Substitutions in a minibinder against a helix-turn-helix protein

The target was a helix-turn-helix protein with this sequence: MLRCVFIKLREVHIDTDSMLRYDYKEFSAALGKRVKLMRKERGLTLRALVVQHGFHLTQIQRIEKGDGVSVPTLLRIAEVFQIPVEKLIAGLGLVEGGGSRSKSSKK

The starting binder had this sequence: PRELRDAIRNLADRNYLEILDVYDAALDRIDEVTGGDDPRVDRMRKRAEDRYDEAHRRGDKLAGAREYGRTLLSILEEVESQ

Here is the predicted structure of the unmutated complex.
């Protein structure tokens, strides 16, 4: 076991043929667009989010621009929209190469 | 568009909550004109956001809101002049 791990660290990484791959920048950009779309569909103004839901103005703007979001804030957004968080993030950030041969490198 | 720019110019006469409503409309207009993806606009917005956060941290959220509004006005004037 230890000899196999040592050899793999120096020579070859184990490859998995069906590994899921995510890109955080793509995830964050798509989330931002989705958040803005859902907010507008619901008629939620920036005033409403700041006053009624306790968001900071620039927090909302950064999220909608695709700068990313903390997990606590993501959960709060899902609560505001009254949808499960898995629906809010469904399908985001997956890269096309997830179903193709992946590289031999690990990590 | 002219009414929106005039509202931004008059931010000194608005309370903080009224300013938020003006920003919502201004950001929508910028996105409409630029298609939502303009690197120069993005850089200007990021700088404005950082300045707003700094003013907010020092307890001066109204001044920060007004500074952010001036940046939005500059963006609107630039993108609509093209």
């Amino acid at each position: 076991m230890l000899r196999c791990v040592f050899i793999k660290l120096r020579e070859v990484h184990i490859d998995t043929d069906s590994m899921l791959r995510y890109d955080y920048k793509e995830f964050s950009a798509a989330l931002g667009k989705r958040v803005k779309l859902m907010r507008k569909e619901r008629g939620l103004t920036l005033r409403a989010l700041v006053v009624q839901h306790g968001f900071h103005l620039t927090q909302i703007q950064r999220i909608e621009k695709g700068d990313g979001v903390s997990v606590p804030t993501l959960l709060r957004i899902a609560e505001v929209f009254q949808i499960p968080v898995e629906k809010l993030i469904a399908g985001l950030g997956l890269v096309e190469g997830g179903g193709s041969r992946s590289k031999s490198s690990k990590k | 568009p002219r009414e929106l720019r005039d509202a931004i110019r008059n931010l000194a006469d608005r309370n903080y909550l009224e300013i938020l409503d003006v920003y919502d409309a201004a950001l929508d207009r910028i996105d409409e004109v630029t298609g939502g993806d303009d690197p120069r606009v993005d850089r200007m917005r990021k700088r404005a956001e950082d300045r707003y956060d700094e003013a907010h941290r020092r307890g001066d959220k109204l001044a920060g809101a007004r500074e952010y509004g001036r940046t939005l006005l500059s963006i609107l004037e630039e993108v609509e002049s093209q």

All structures and binding outcomes described here were computed predictions, not measurements.

Step 1. E18D and Y52N left predicted affinity about the same, and the starting design remained the current lead. Binder D18 formed a salt bridge with target R47, which the glutamate had only grazed. Binder Y52 had rested against target H56, L57 and T58, whereas the smaller asparagine reached only T58. The gain and the loss may have offset each other.

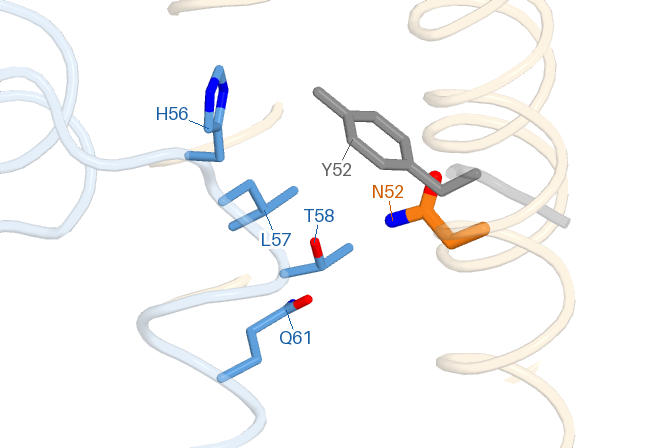
Y52N beside target H56, L57, T58 and Q61, with the old side chain gray, the new one orange and target residues blue. Only one of the repeated predictions is pictured each time, with dashes for its possible hydrogen bonds; a bond that most other predictions lack is treated as absent in the text.

Step 2. With D24E and K46R, predicted affinity rose, and the variant became the current lead. On binder helix 2, E24 kept the aspartate's salt bridges to target R39 and K40, its packing against L46 and its hydrogen bond to that residue's backbone. One methylene longer, it also reached target T45. Binder R46 made no steady contact, while the salt bridge to target K65 passed from binder E49 to D42, and E49 no longer lay near the like charge of target D67. Either substitution could have been responsible.

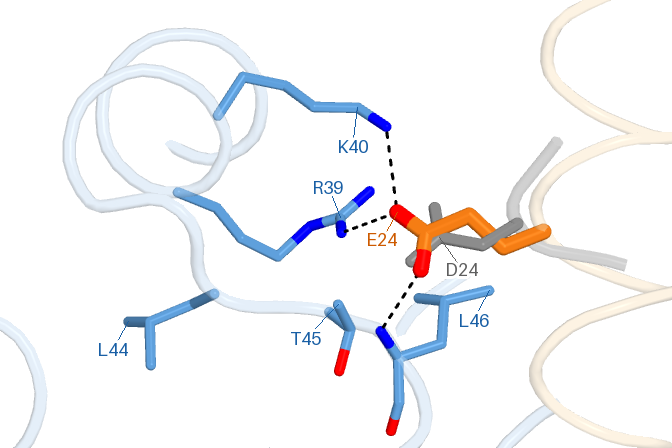
D24E with target R39, K40, T45 and L46.

Step 3. L17Q and E49K gave a far poorer predicted binder, which could not be placed reliably on the target. Binder L17 had lain against target R47, and E49 had paired with target R62. A lysine facing that arginine would probably be repelled, although the loss of the nonpolar leucine may also have mattered.

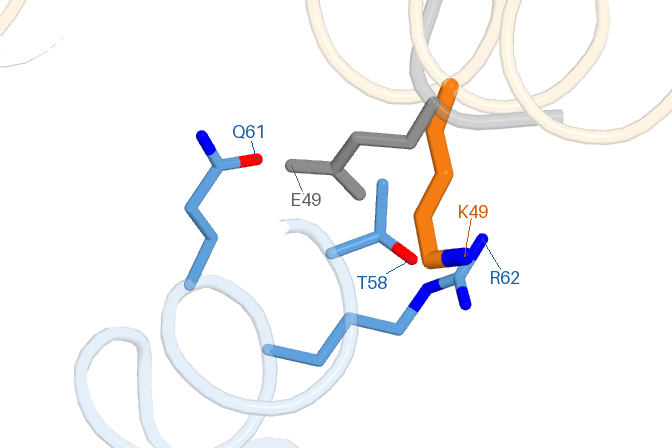
E49K, laid onto the earlier design's pose, near target T58, Q61 and R62.

Step 4. Predicted affinity fell steeply with E24N and D37Q, and no dependable binding geometry emerged. Binder D37 sat in a loop without steady target contact, making position 24 the likelier cause. Asparagine lacks both the charge that had engaged target R39 and K40 and the reach of glutamate.

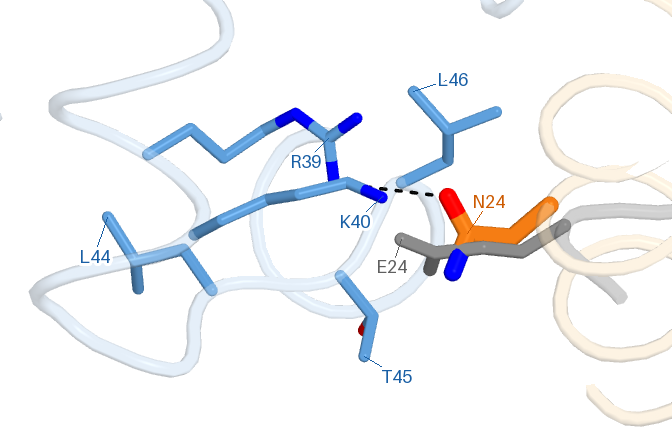
E24N alongside target R39, K40, T45 and L46.

Step 5. D28L and E49I lowered predicted affinity. Binder D28 had formed salt bridges with target K36 and K40; leucine found no steady partner, and binder E24 also lost its bridge to K40. Binder I49 still touched target T58 and R62 but could not pair with the arginine's charge. Ion pairs were thus given up on two helices with no evident packing in return.

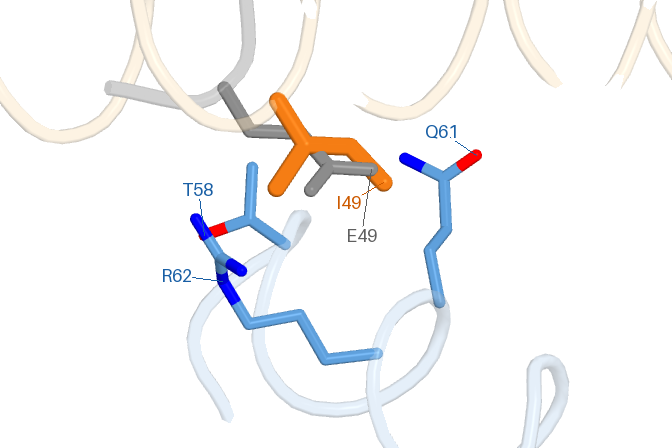
E49I near target T58, Q61 and R62.

Step 6. D53E alone made a poorer predicted binder. On binder helix 3, the glutamate retained the hydrogen bond to target T58 and the salt bridge to R62, but lost the aspartate's close packing against T58. Since the charge was unchanged, the shorter acid apparently fitted this site better.

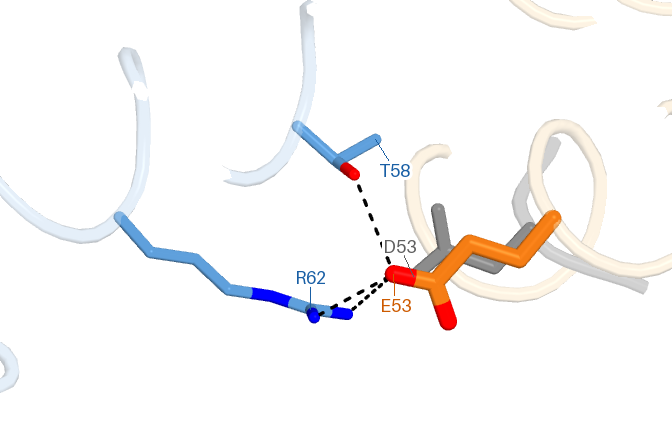
D53E with target T58 and R62.

Step 7. After E24F and Y68T, predicted affinity fell sharply, and the binder's placement became uncertain. Phenylalanine put a bulky, uncharged ring where an acid had met target R39 and K40. On binder helix 4, threonine removed the ring that had leaned on target L57. The two effects could not be separated.

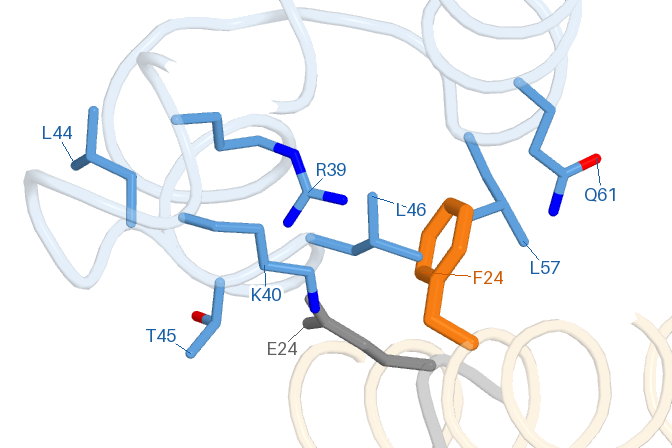
E24F, superimposed on the earlier design's pose, with target R39, K40, T45 and L46.

Step 8. Y68K reduced predicted affinity. The lysine formed a hydrogen bond to target Q61, but the tyrosine's contact with target L57 disappeared, as did that of binder Y52 with target T58. A flexible, charged chain seemed an inadequate replacement for an aromatic ring beside this nonpolar patch.

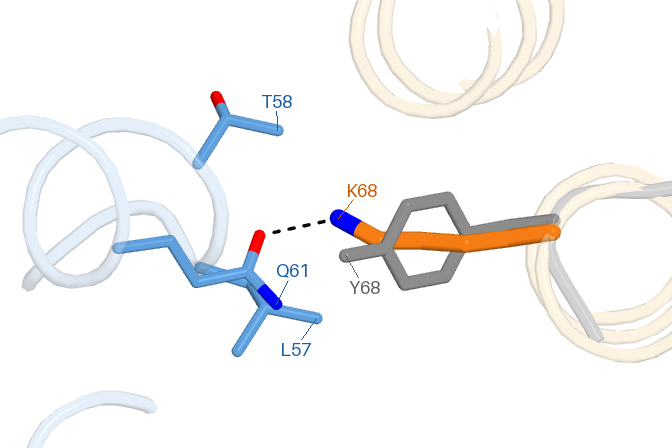
Y68K beside target L57, T58 and Q61.

Step 9. The E24Q variant was a poorer predicted binder than the current lead. Glutamine, nearly identical to glutamate in shape, preserved the packing against target T45 and L46 and the backbone hydrogen bond, but lost the salt bridges to R39 and K40. Binder D42 also lost its bridge to target K65, and D53 its packing against target T58. This was the cleanest indication that negative charge itself mattered at position 24.

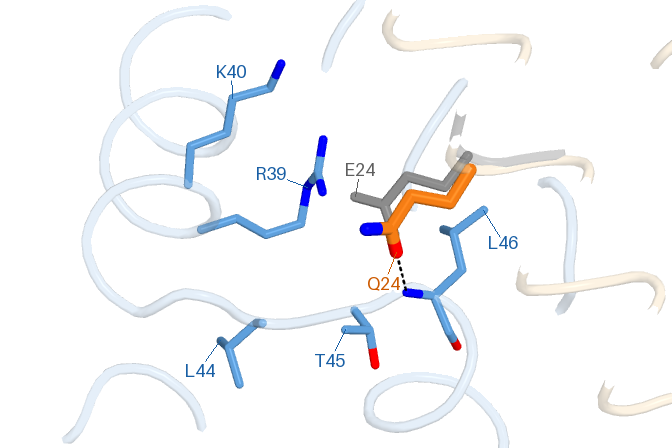
E24Q with target R39, K40, T45 and L46.

Step 10. L20D and D50W brought a large fall in predicted affinity, leaving no trustworthy model of the complex. Binder L20 had nestled among target V50, L57 and R47, where an aspartate would probably pay heavily for shedding water. Tryptophan at binder position 50 also removed an acid that had paired with target R62, so both substitutions were plausible causes.

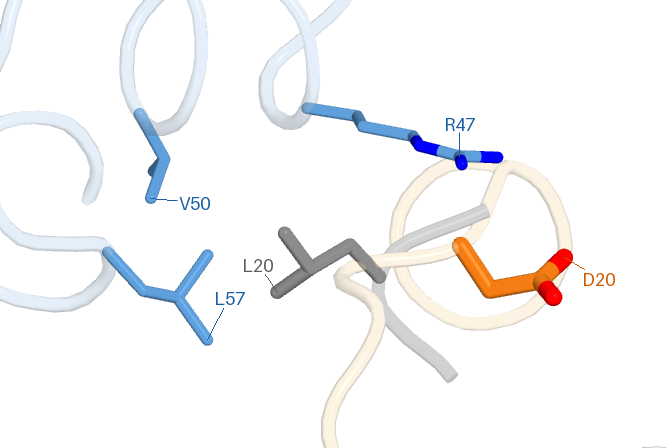
L20D among target R47, V50 and L57.

Step 11. Predicted affinity fell with Y52K. The tyrosine's packing against target L57 and T58 gave way to a hydrogen bond to T58, and binder E49 lost its packing against target T58 and R62. Asparagine had been tolerated here in step 1, albeit alongside E18D, so the added positive charge near a basic target surface may have mattered as well as the missing ring.

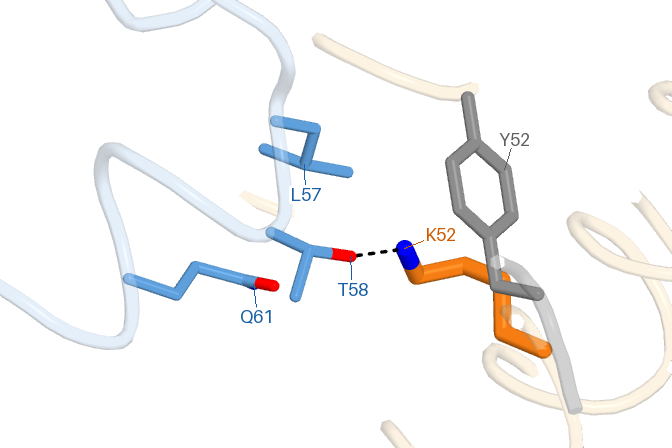
Y52K near target L57, T58 and Q61.

Step 12. E24R and D28E produced a much poorer predicted binder with no well-defined bound position. The two original acids had served the basic cluster of target K36, R39 and K40. D28E conserved its charge, whereas E24R reversed one, so repulsion at position 24 was the more likely explanation.

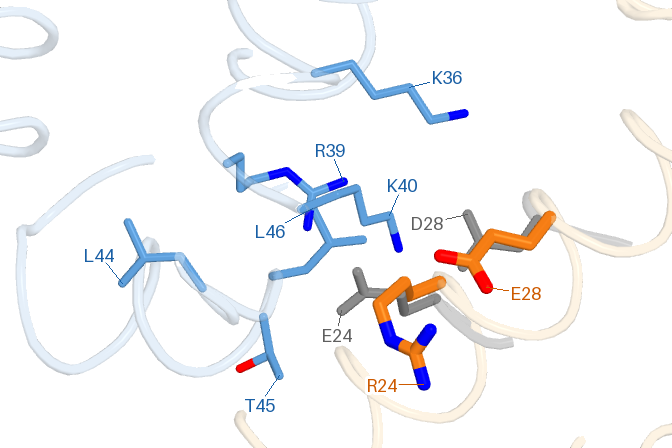
E24R and D28E, laid onto the earlier design's pose, with target K36, R39 and K40.

Step 13. With L20F and E49V, predicted affinity dropped. Binder F20 touched the same target residues as leucine had, R47, V50 and L57, so its bulk gained no new partner. Binder V49 kept contact with target T58 but lost both packing and salt bridge to R62. That was the more visible loss, though a poorer fit of the ring could not be excluded.

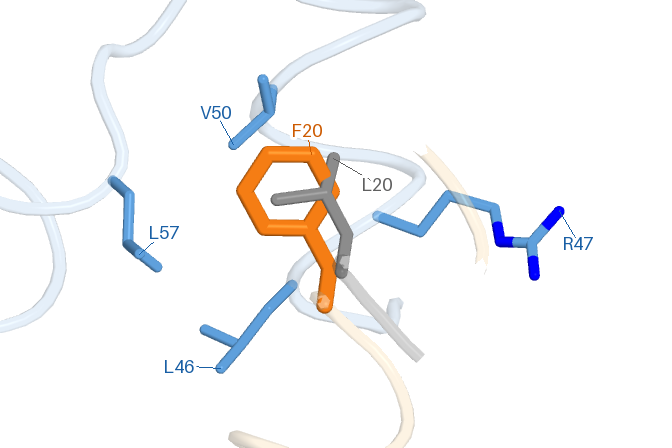
L20F among target L46, R47, V50 and L57.

Step 14. D37R and E49V yielded a poorer predicted binder. The loop arginine merely brushed target K33. Binder V49 this time reached target T58 and R62, still without the salt bridge, and E24 slipped away from target T45. As in steps 5 and 13, a β-branched residue at position 49 seemed to offer too little in exchange for the charge, although none was tested alone.

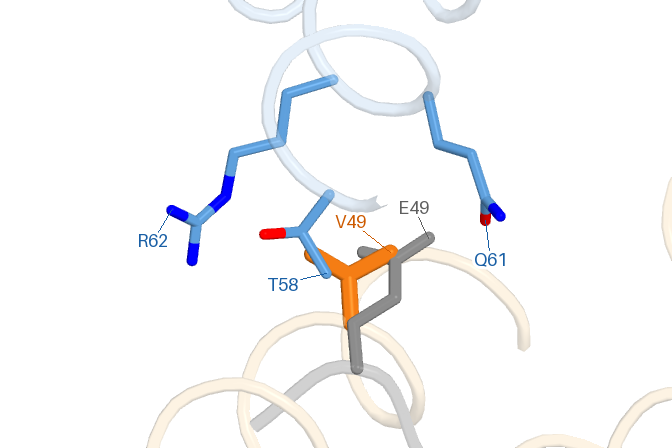
E49V beside target T58, Q61 and R62.

Step 15. R45L and E49F raised predicted affinity, and both entered the current lead. Binder R45 had stood close to the like charge of target K65; leucine removed that apparent repulsion, and binder D31 gained a salt bridge to K65. Binder F49 gave up the ion pair with target R62 but spread across T58, Q61, R62 and K65. A broad ring can cover the aliphatic portions of such polar side chains, which may have repaid the lost charge. The gain could be assigned only to the pair.

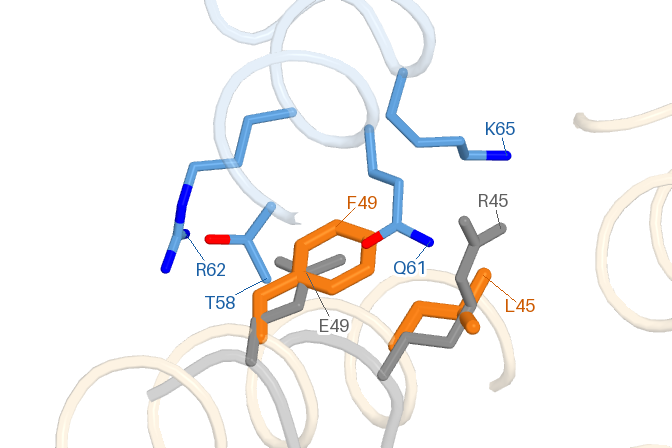
E49F and R45L with target T58, Q61, R62 and K65.

Step 16. Following L17I and D53S, predicted affinity fell a long way. Binder I17 touched target R47 and V51 but lost the backbone hydrogen bond to R47. Serine, short and neutral, kept none of binder D53's contacts with target T58 and R62. Binder L27, D28 and D31 also lost contacts with target Q61, K36 and K65, respectively, suggesting that the disturbance spread along the interface.

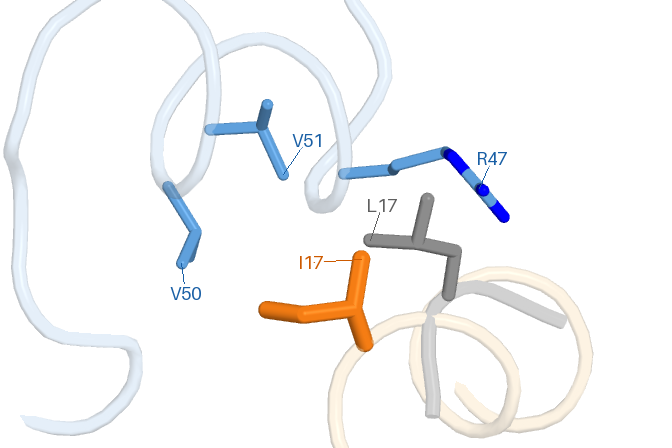
L17I near target R47, V50 and V51.

Step 17. Y23S gave a better predicted binder and was retained. The tyrosine on binder helix 2 had scarcely reached target L57, whereas S23 made a backbone hydrogen bond to target Q61. Binder L45 and Y68 settled against target K65 and L57, respectively, and F49 gained a backbone hydrogen bond to target R62. Binder R46 lost a hydrogen bond to the K65 backbone, and D53 its packing against target T58. Removing a large, little-used ring may have let the surfaces seat more closely.

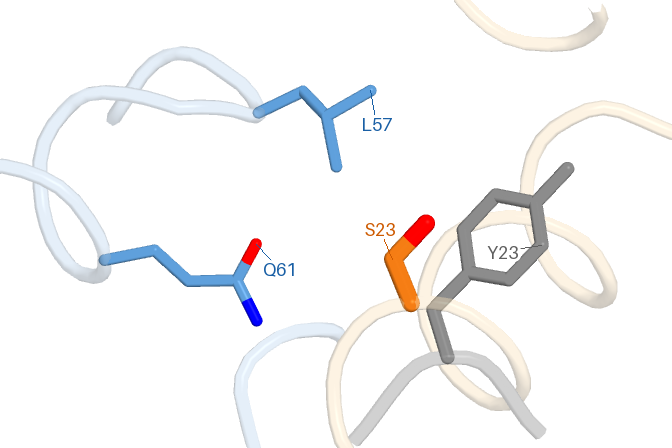
Y23S with target L57 and Q61.

The best design overall carried Y23S, D24E, R45L, K46R and E49F and was a far better predicted binder than the start, with a confidently modelled interface. Its sequence was: PRELRDAIRNLADRNYLEILDVSEAALDRIDEVTGGDDPRVDRMLRRAFDRYDEAHRRGDKLAGAREYGRTLLSILEEVESQ

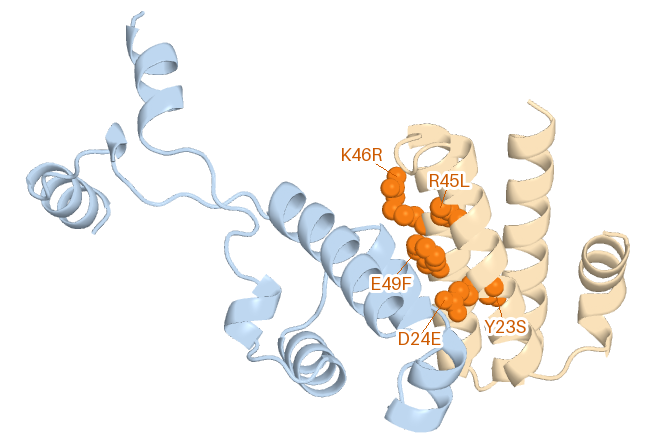
The final complex, with the target pale blue, the binder pale orange and side chains that differ from the start as orange spheres.

The predictions favored a binder that met this target's basic residues with well-placed acids. On binder helix 2, these were glutamate at position 24, facing target R39 and K40, and aspartates at 21, 28 and 31, which between them engaged R47, K36, K40 and K65. On helix 3, the short aspartate was preferred at position 53 for target T58 and R62, while binder D50 and D42 paired with R62 and K65, respectively.

The predictions also favored nonpolar packing among these charges: binder leucine at 20 against target R47, V50 and L57, and tyrosines at 52 and 68 against L57 and T58. Phenylalanine at 49 together with leucine at 45 suited the stretch from target T58 to K65, and a small serine suited binder position 23. They disfavored neutralizing or reversing the charge at 24, lengthening the acid at 53, and placing lysine at 52 or 68. On the weaker evidence of paired substitutions, they also disfavored an acid at 20, loss of the acid at 28 or 53, and lysine, valine or isoleucine at 49.